# Nanobody design against methylmalonyl-CoA mutase

The target was methylmalonyl-CoA mutase, a vitamin B12-dependent enzyme, and the sequence used may cover only one domain.

Target sequence: MSEDSTRNVRCLVAKVGLDGHDRGAHVITRAFRDAGFEVIYSGLHKAPDEIVQAAVQEDVDVLGISILSGAHNTLVPKIIEGLAEYDAAEDTLVIVGGIIPDEDRADLEAAGVDAIFGPGTPMADTISFIESNAPHRD

Starting nanobody: EVQLVESGGGLVQAGGSLGLSCSASGLTSSIYLTGWYRQAPGKQREFVARIKRRIGNQYADTVKGRFTISRDNAKNTVYLQMNSLKPEDTAVYYCSSLTRRGRVYWGQGTLVTVSS

Predicted starting complex, target first:
């Protein structure tokens, strides 16, 4: 383990629901690793409970949820509810990637989502957001 | 089971200041996150400010440097200090709380009008 690993941001990248396409998640995972983040990828077809367990067990700083439109109103709140049950929701930066209708954004933010990035968002913007907002242990 | 009441809204001249409060009552031990949102006529409700424990204070870009969120846990109250107000800040301001069971509660809102 190299020096300053305790200062590195630990991210869980999660693909939620029945989406069998994980190319975007792998691109995100590689880009985050290239930026210096420690990245855990959850794999495909994970239920909210599985994602919550991974996030809590790994003590992640950031949870990145990649999700298709339509599922976000159900699955994202379930994940954040699970984090709250472990007293982790206030300690975790939660970002959602996907096509999210404008009218749903405030409700997702109120449910605990910290940022919502559309498919056209440059990866550098997502990385910059994490660098600026990720929790610090000290 | 949780009730949120905003107060402090009113009419203020541009450049002025106004303090809002959001008091929570009922089963307040279940409250996990509280934040401020606003809705101008004809627009979608938008995020204004929130506190997360390890993340810190979060602000919409349009209010950074002018608004300050704070909380008093003993009073179950979250505050929004709004300085350097602009006509564009005119909106109904809502507080919202998330409970540990994932339920989101909204207050009824308090109107802030900023005159030029």
């Amino acid at each position: 383990m190299s020096e300053d690993s305790t200062r590195n941001v630990r991210c869980l990248v999660a693909k939620v629901g029945l989406d069998g396409h994980d190319r975007g998640a792998h691109v995100i995972t590689r880009a985050f690793r290239d930026a210096g983040f420690e990245v855990i990828y959850s794999g495909l077809h994970k239920a909210p409970d599985e994602i919550v367990q991974a996030a809590v067990q790994e003590d992640v700083d950031v949870l990145g949820i990649s999700i298709l439109s339509g599922a976000h109103n159900t699955l994202v709140p379930k994940i954040i509810e699970g984090l709250a049950e472990y007293d982790a929701a206030e300690d975790t930066l939660v970002i959602v990637g996907g096509i999210i209708p404008d009218e749903d954004r405030a409700d997702l933010e109120a449910a605990g989502v910290d940022a919502i990035f559309g498919p056209g968002t440059p990866m550098a913007d997502t990385i910059s957001f994490i660098e600026s907002n990720a929790p610090h242990r000290d | 089971e949780v009730q949120l009441v905003e107060s402090g809204g009113g009419l203020v001249q541009a450049g002025g200041s106004l303090g809002l409060s959001c008091s929570a009552s009922g089963l307040t031990s279940s409250i996990y996150l509280t934040g401020w949102y606003r809705q101008a006529p004809g627009k979608q409700r938008e995020f204004v400010a929130r506190i997360k424990r390890r993340i810190g204070n979060q602000y919409a870009d349009t209010v950074k440097g002018r608004f300050t969120i704070s909380r008093d846990n003993a009073k179950n109250t979250v505050y929004l200090q709004m300085n350097s107000l602009k006509p564009e800040d005119t909106a109904v301001y809502y507080c919202s709380s998330l409970t540990r069971r994932g339920r989101v509660y909204w207050g009824q809102g308090t109107l802030v009008t900023v005159s030029s």

The site spanned target helices and loops around residues 81–93, 102–114 and 129–136, mixing acidic side chains with nonpolar patches. Numbering is sequential along each chain, without an antibody numbering scheme. All structures and effects described here are a model's predictions and have not been verified by measurement.

## Design 1: I55F/G102A

In the starting nanobody, CDR2 residue I55 rested on target L93 and P135, and CDR3 residue G102 grazed target E81. The predicted effect of I55F/G102A was strongly unfavorable for binding.

F55 spread across target D91–L93 and N133–P135, and A102 met target E81. However, binder R53 and R54 lost hydrogen bonds to the target backbone, so the larger ring may have displaced its own loop.

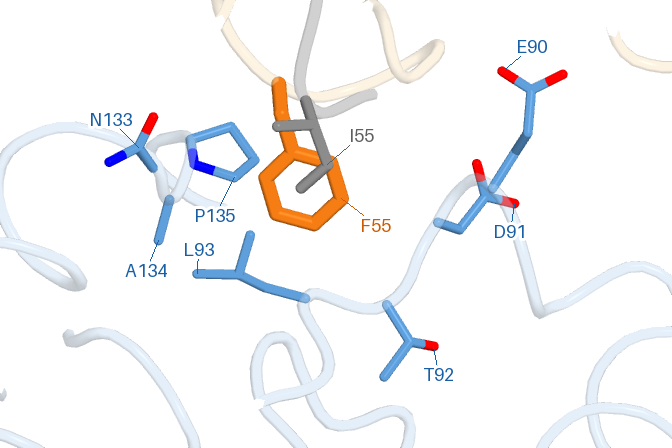
I55F beside target L93 and P135, with the old side chain gray, the new one orange and target residues blue. Dashes in these pictures mark polar contacts in a single prediction; the text counts only contacts that most of the models share.

## Design 2: L98I

L98, in CDR3, lay against target A111. There was reason to expect that L98I made binding much weaker.

I98 still touched the same alanine, so the contacts do not explain the loss. Branching nearer the backbone may have suited this position poorly.

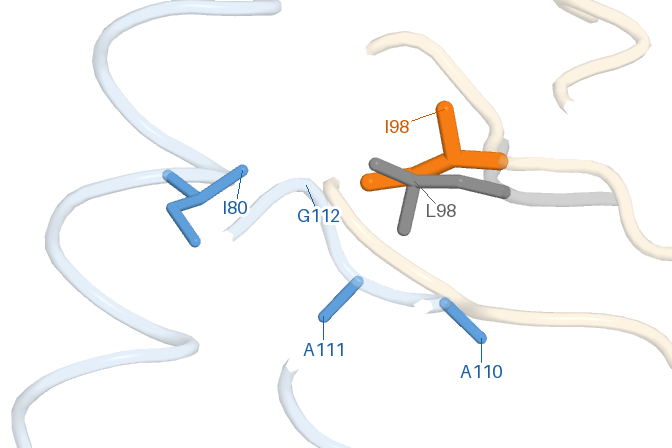
L98I near target A110 and A111.

## Design 3: R54T/S96V

CDR2 residue R54 formed a salt bridge with target D61, shared a backbone hydrogen bond with E90 and lay against D91 and P135. Binder S96 skimmed target A110. Relative to the best design so far, predicted binding deteriorated sharply.

The model could not place this variant reliably. Losing a long, positive side chain among acids is a plausible cause, although S96V may have contributed.

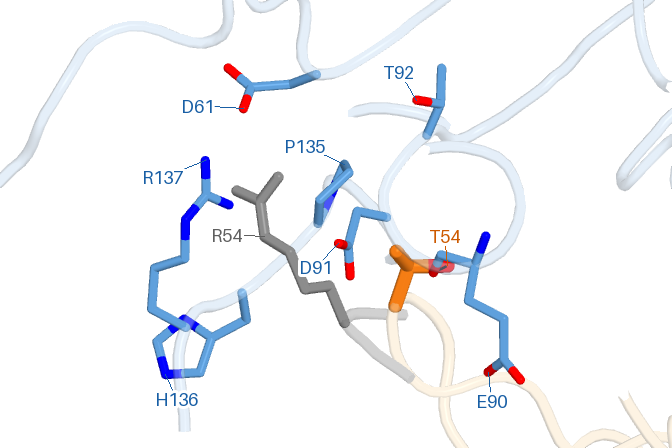
R54T near target D61, E90 and D91.

## Design 4: Y32T/R50Q/R54K/L98Y

CDR1 residue Y32 contacted target A84 and D87–E90, partly through hydrogen bonds. CDR2 residue R50 paired with target D114 and bonded to the backbone of E109 and V113. Binder R54 bridged to target D61, and L98 touched A111. As a result of these mutations, much predicted affinity was lost.

No dependable binding mode emerged. Several anchors changed together, so none can be singled out.

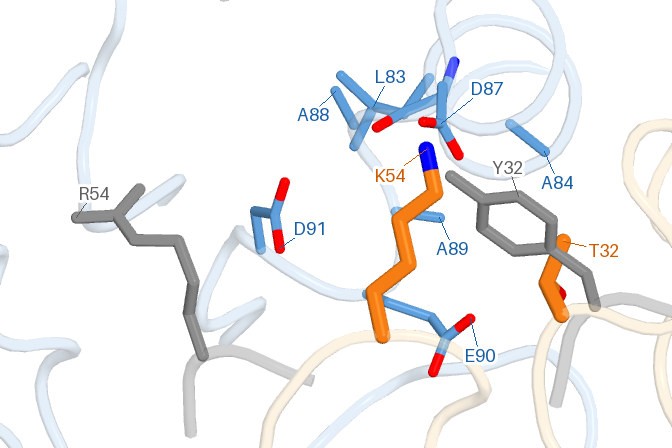
R54K and Y32T laid onto the earlier pose, near target D87, E90 and D91.

## Design 5: R50Y/R54Y

Binder R50 and R54 supplied salt bridges to target D114 and D61, respectively. The modelled effect of two tyrosines was very unfavorable for binding.

The variant's position was uncertain. Tyrosine can donate a hydrogen bond, but probably could not replace positive charge against this acidic surface.

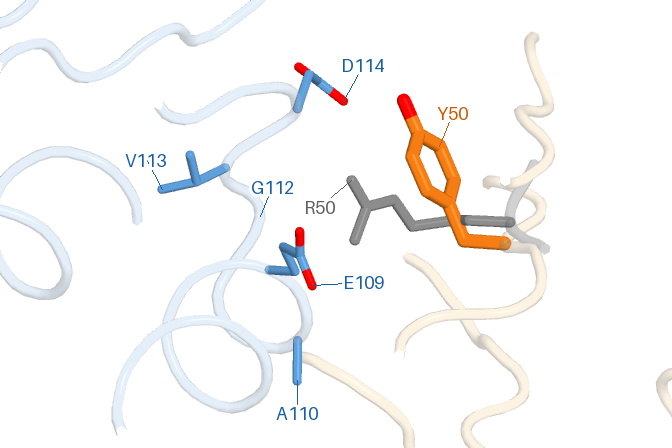
R50Y laid onto the earlier pose, near target E109, V113 and D114.

## Design 6: K52R/Q58N

In CDR2, K52 touched target E90, paired with D114 and bonded to the backbone of T92 and G112. Binder Q58 also hydrogen-bonded to target D114. K52R/Q58N was expected to make binding stronger, and this became the best design so far.

R52 kept only the D114 salt bridge, and N58 made slight contact with target D114, F129 and N133. Binder R54 gained salt bridges to target E90 and D91, while R53 lost its bonds to D87. The benefit may have come from CDR2 settling differently among the acids.

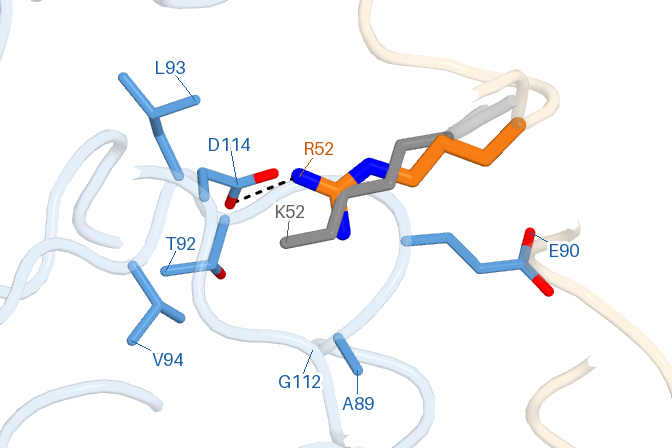
K52R near target E90, G112 and D114.

## Design 7: R52K

Binder R52, paired with target D114, was returned to lysine while N58 stayed. Against the best design so far, computed binding deteriorated greatly.

K52 recovered its old backbone bonds, but binder R54 lost its salt bridge to target E90. Arginine therefore mattered in this background, perhaps because its broad charged group supported a better loop arrangement. Extra local contacts did not mean a better design.

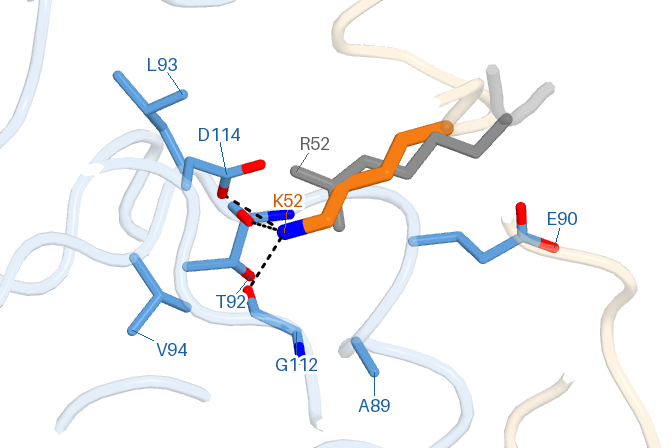
R52K near target T92, G112 and D114.

## Design 8: Y32M/I55Y

Binder Y32 rested on target A84, A89 and E90, and I55 on T92 and L93. These mutations brought a large loss of predicted affinity.

M32 no longer reached target A84. Y55 hydrogen-bonded to target D91 but left L93, and binder L98 came away from A111. The new polar bond may have been poor compensation for the lost nonpolar packing.

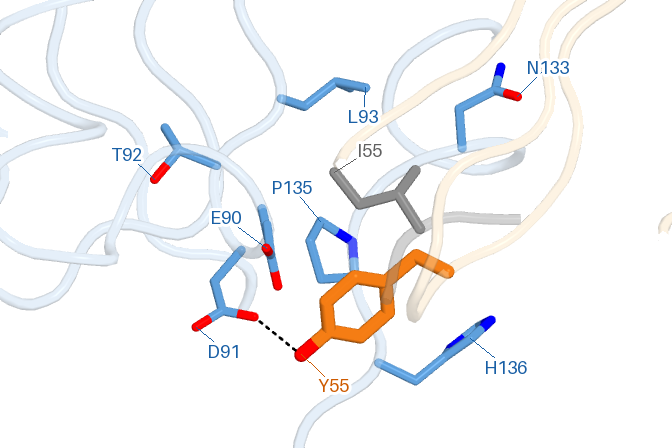
I55Y near target D91, L93 and P135.

## Design 9: G56P

CDR2 residue G56 had no lasting contact with the target. The predicted effect of G56P was highly unfavorable for binding.

P56 reached target N133, but framework residues Y37 and R45 lost contact with target A106. Proline restricts the backbone, and here it may have tilted the nanobody away from that helix.

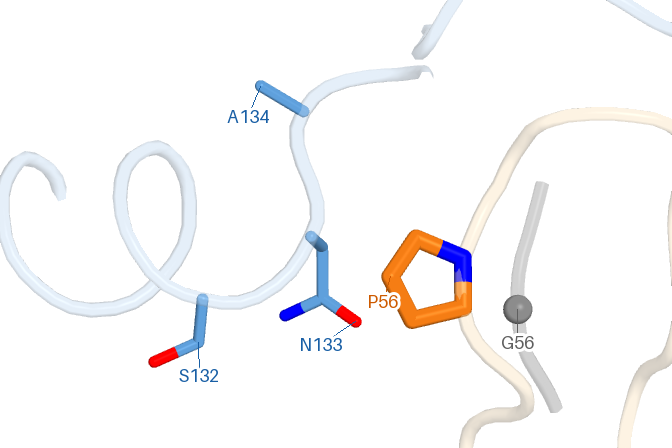
G56P beside target S132, N133 and A134.

## Design 10: R50G/G102N

Binder R50 engaged target D114 and the nearby backbone, while G102 only brushed target E81. There was reason to expect far weaker binding from R50G/G102N.

The model found no trustworthy placement. Removing the charged side chain at position 50 seems the likelier cause, though the mutations were not separated.

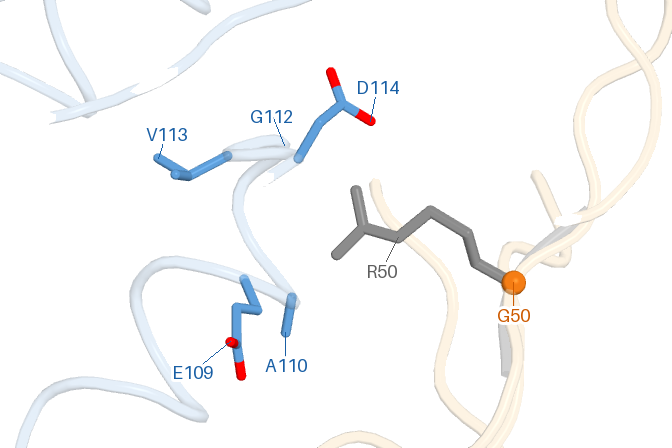
R50G laid onto the earlier pose, near target E109 and D114.

## Design 11: R50D/R54Y

Binder R50 paired with target D114, and R54 with E90 and D91. Compared with the best design so far, modelled binding deteriorated severely.

The complex could not be predicted with confidence. Aspartate would be expected to repel target D114, and tyrosine could not form the salt bridges that R54 had made.

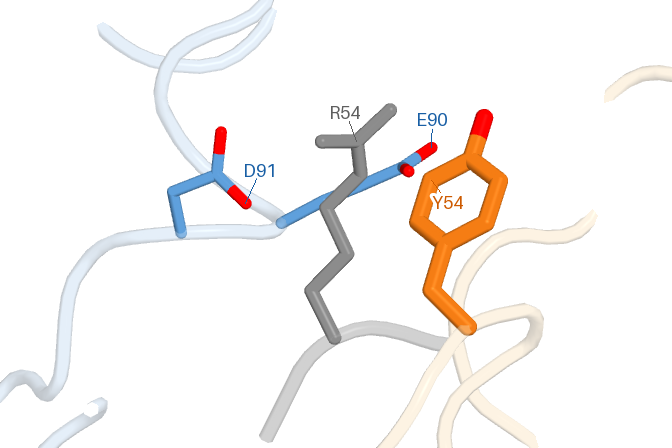
R54Y laid onto the earlier pose, near target E90 and D91.

## Design 12: N58L

Binder N58 sat at the edge of contact with target D114, F129 and N133. As a result of N58L, predicted affinity was gained, and the mutation was carried forward with R52.

L58 packed against all of these neighbors. Its nonpolar side chain probably covered the F129 ring better than a polar amide could.

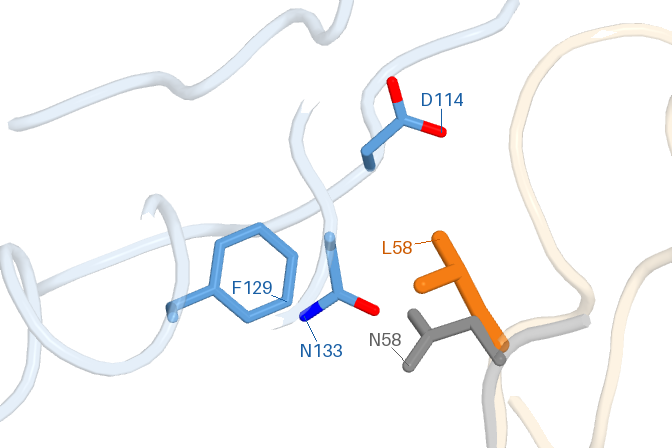
N58L near target D114, F129 and N133.

## Design 13: L33T/R52K/I55M/L58S

CDR1 residue L33 grazed target G112. Binder R52 paired with target D114, I55 lay along E90–L93 and P135, and L58 covered F129. The computed effect was strongly unfavorable for binding.

No reliable pose was found. The variant gave up both R52 and L58, each previously helpful, which may be explanation enough.

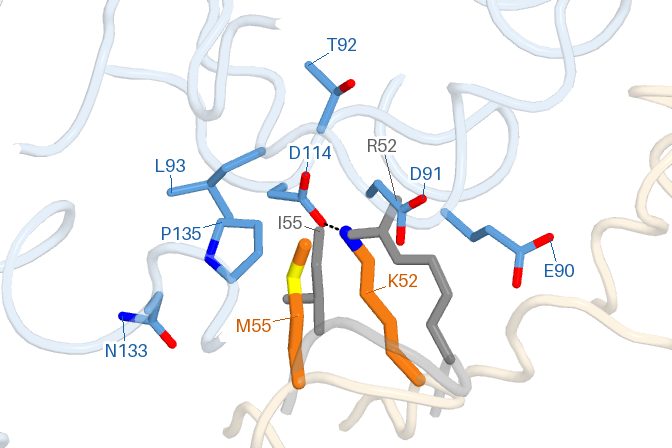
I55M and R52K near target L93, D114 and P135.

## Design 14: R50K/I55F/G56P/G102A

Binder R50 held target D114 and the backbone of E109 and V113, while I55 lay along E90–L93 and P135. Binder G56 made no steady contact, and G102 skimmed target E81. Together, the mutations were expected to make binding stronger, and all were kept in the new best design so far.

K50 retained the bonds to target D114 and V113. F55 covered target D91–L93 and P135, P56 met N133 and H136, and A102 touched E81. Binder R54 gained a backbone hydrogen bond with target H136.

I55F/G102A and G56P had fared badly in earlier backgrounds. Ring and proline may fit better together, or may depend on K50 or L58. No single mutation can take the credit.

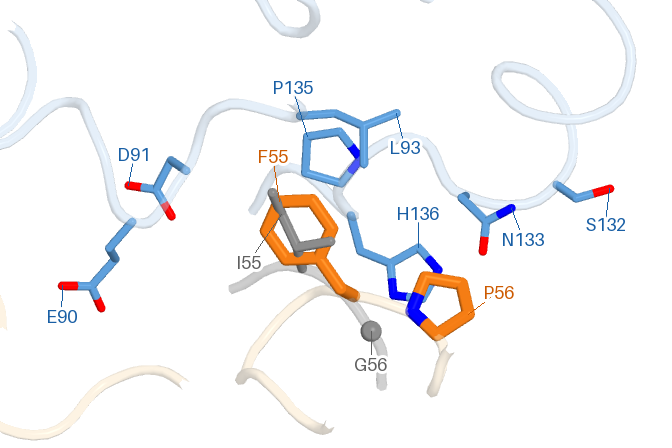
I55F and G56P near target L93, N133, P135 and H136.

## Design 15: Y32N/P56T/R100N/R101I

Binder Y32 rested on target A89 and E90, and P56 on N133 and H136. In CDR3, R100 paired with target E90 and R101 brushed A84. Relative to the best design so far, predicted binding deteriorated markedly.

N32, T56 and I101 made only glancing contacts, N100 made no stable one, and binder R54 lost its bond to target H136. Reduced packing and positive charge probably both contributed.

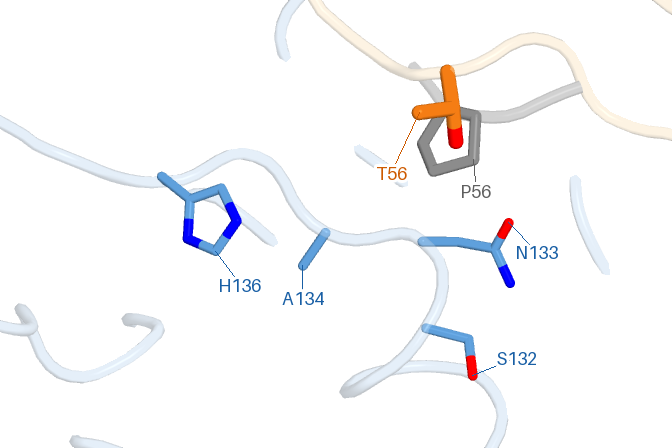
P56T near target S132, N133 and H136.

## Design 16: Y32K/R52A/P56Q/L58K

Binder Y32 touched target A89 and E90, R52 paired with D114, P56 met N133 and H136, and L58 touched F129. With these mutations, a great deal of modelled affinity was lost.

The model did not settle on a pose. The added lysines apparently could not make up for the missing arginine and nonpolar contacts.

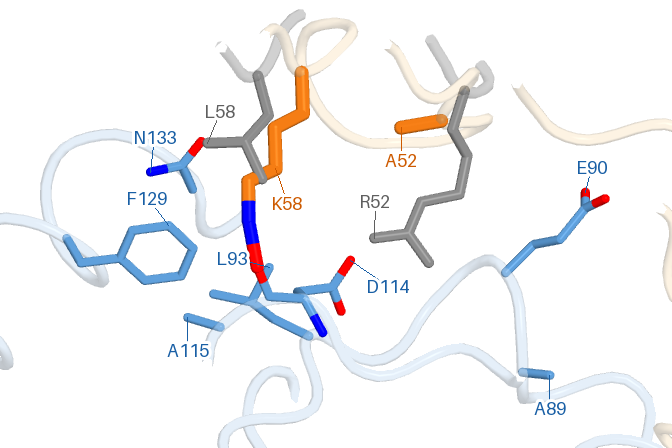
L58K and R52A near target D114 and F129.

## Design 17: Y32R/R54L/L98V/R100S

Binder R54 and R100 formed salt bridges with target D91 and E90, respectively. Binder Y32 lay on target A89 and E90, and L98 on A111. The predicted effect was very unfavorable for binding.

R32 kept the tyrosine's contacts and L54 touched target E90 and D91, but V98 and S100 hardly reached the target. The lost salt bridges and looser packing on A111 are plausible causes.

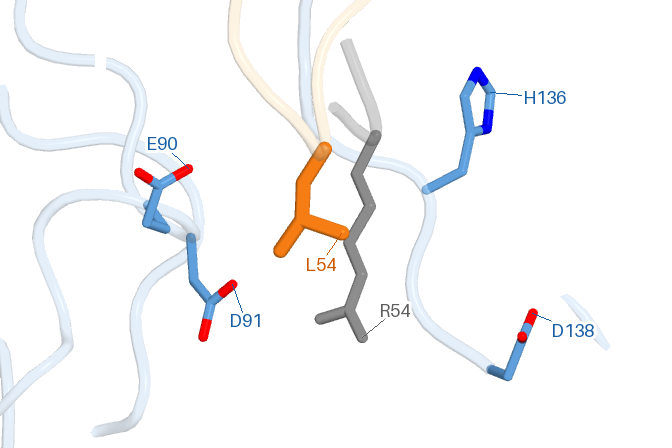
R54L near target E90, D91 and H136.

## Design 18: Y32W/R52P

Binder Y32 sat against target A89 and E90, while R52 paired with D114. There was reason to expect that Y32W/R52P made binding much weaker.

No convincing pose resulted. Proline removed a charge and may have distorted CDR2, while the effect of tryptophan remains unresolved.

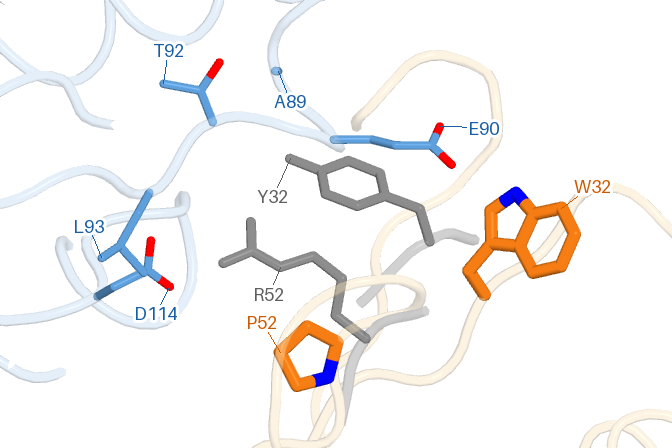
R52P and Y32W laid onto the earlier pose, near target A89, E90 and D114.

## Final design

The best overall was design 14, carrying R50K/K52R/I55F/G56P/Q58L/G102A relative to the start. Its predicted binding was far better than the starting nanobody's, and its interface was modelled with confidence.

Final sequence: EVQLVESGGGLVQAGGSLGLSCSASGLTSSIYLTGWYRQAPGKQREFVAKIRRRFPNLYADTVKGRFTISRDNAKNTVYLQMNSLKPEDTAVYYCSSLTRRARVYWGQGTLVTVSS

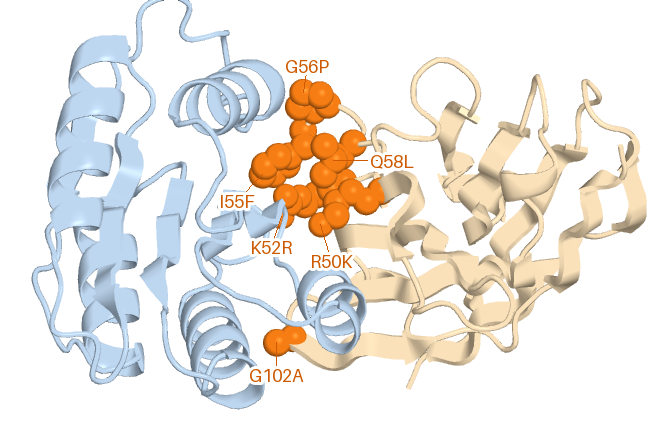
The final complex, with the target pale blue, the binder pale orange and side chains that differ from the start as orange spheres.

## What this target wants from a binder

The predictions favored positive side chains facing the target's acids: lysine or arginine at binder position 50 and arginine at 52 for D114, with R54 for D91 and R100 for E90. Every design that removed one of these charges fared much worse, although always alongside other mutations.

They also favored nonpolar packing beside the charges. The clearest cases were binder L58 against target F129 and L98, rather than isoleucine, against A111. Binder F55 and P56 suited the surface around target L93 and N133–H136, but only in the final combination. Binder Y32 stayed on target A89 and E90, while Y37, V104 and W106 covered A110.

The predictions argued against an acid facing target D114, against shrinking binder residues 32 or 98, and against assuming that a conservative swap or an added contact would help.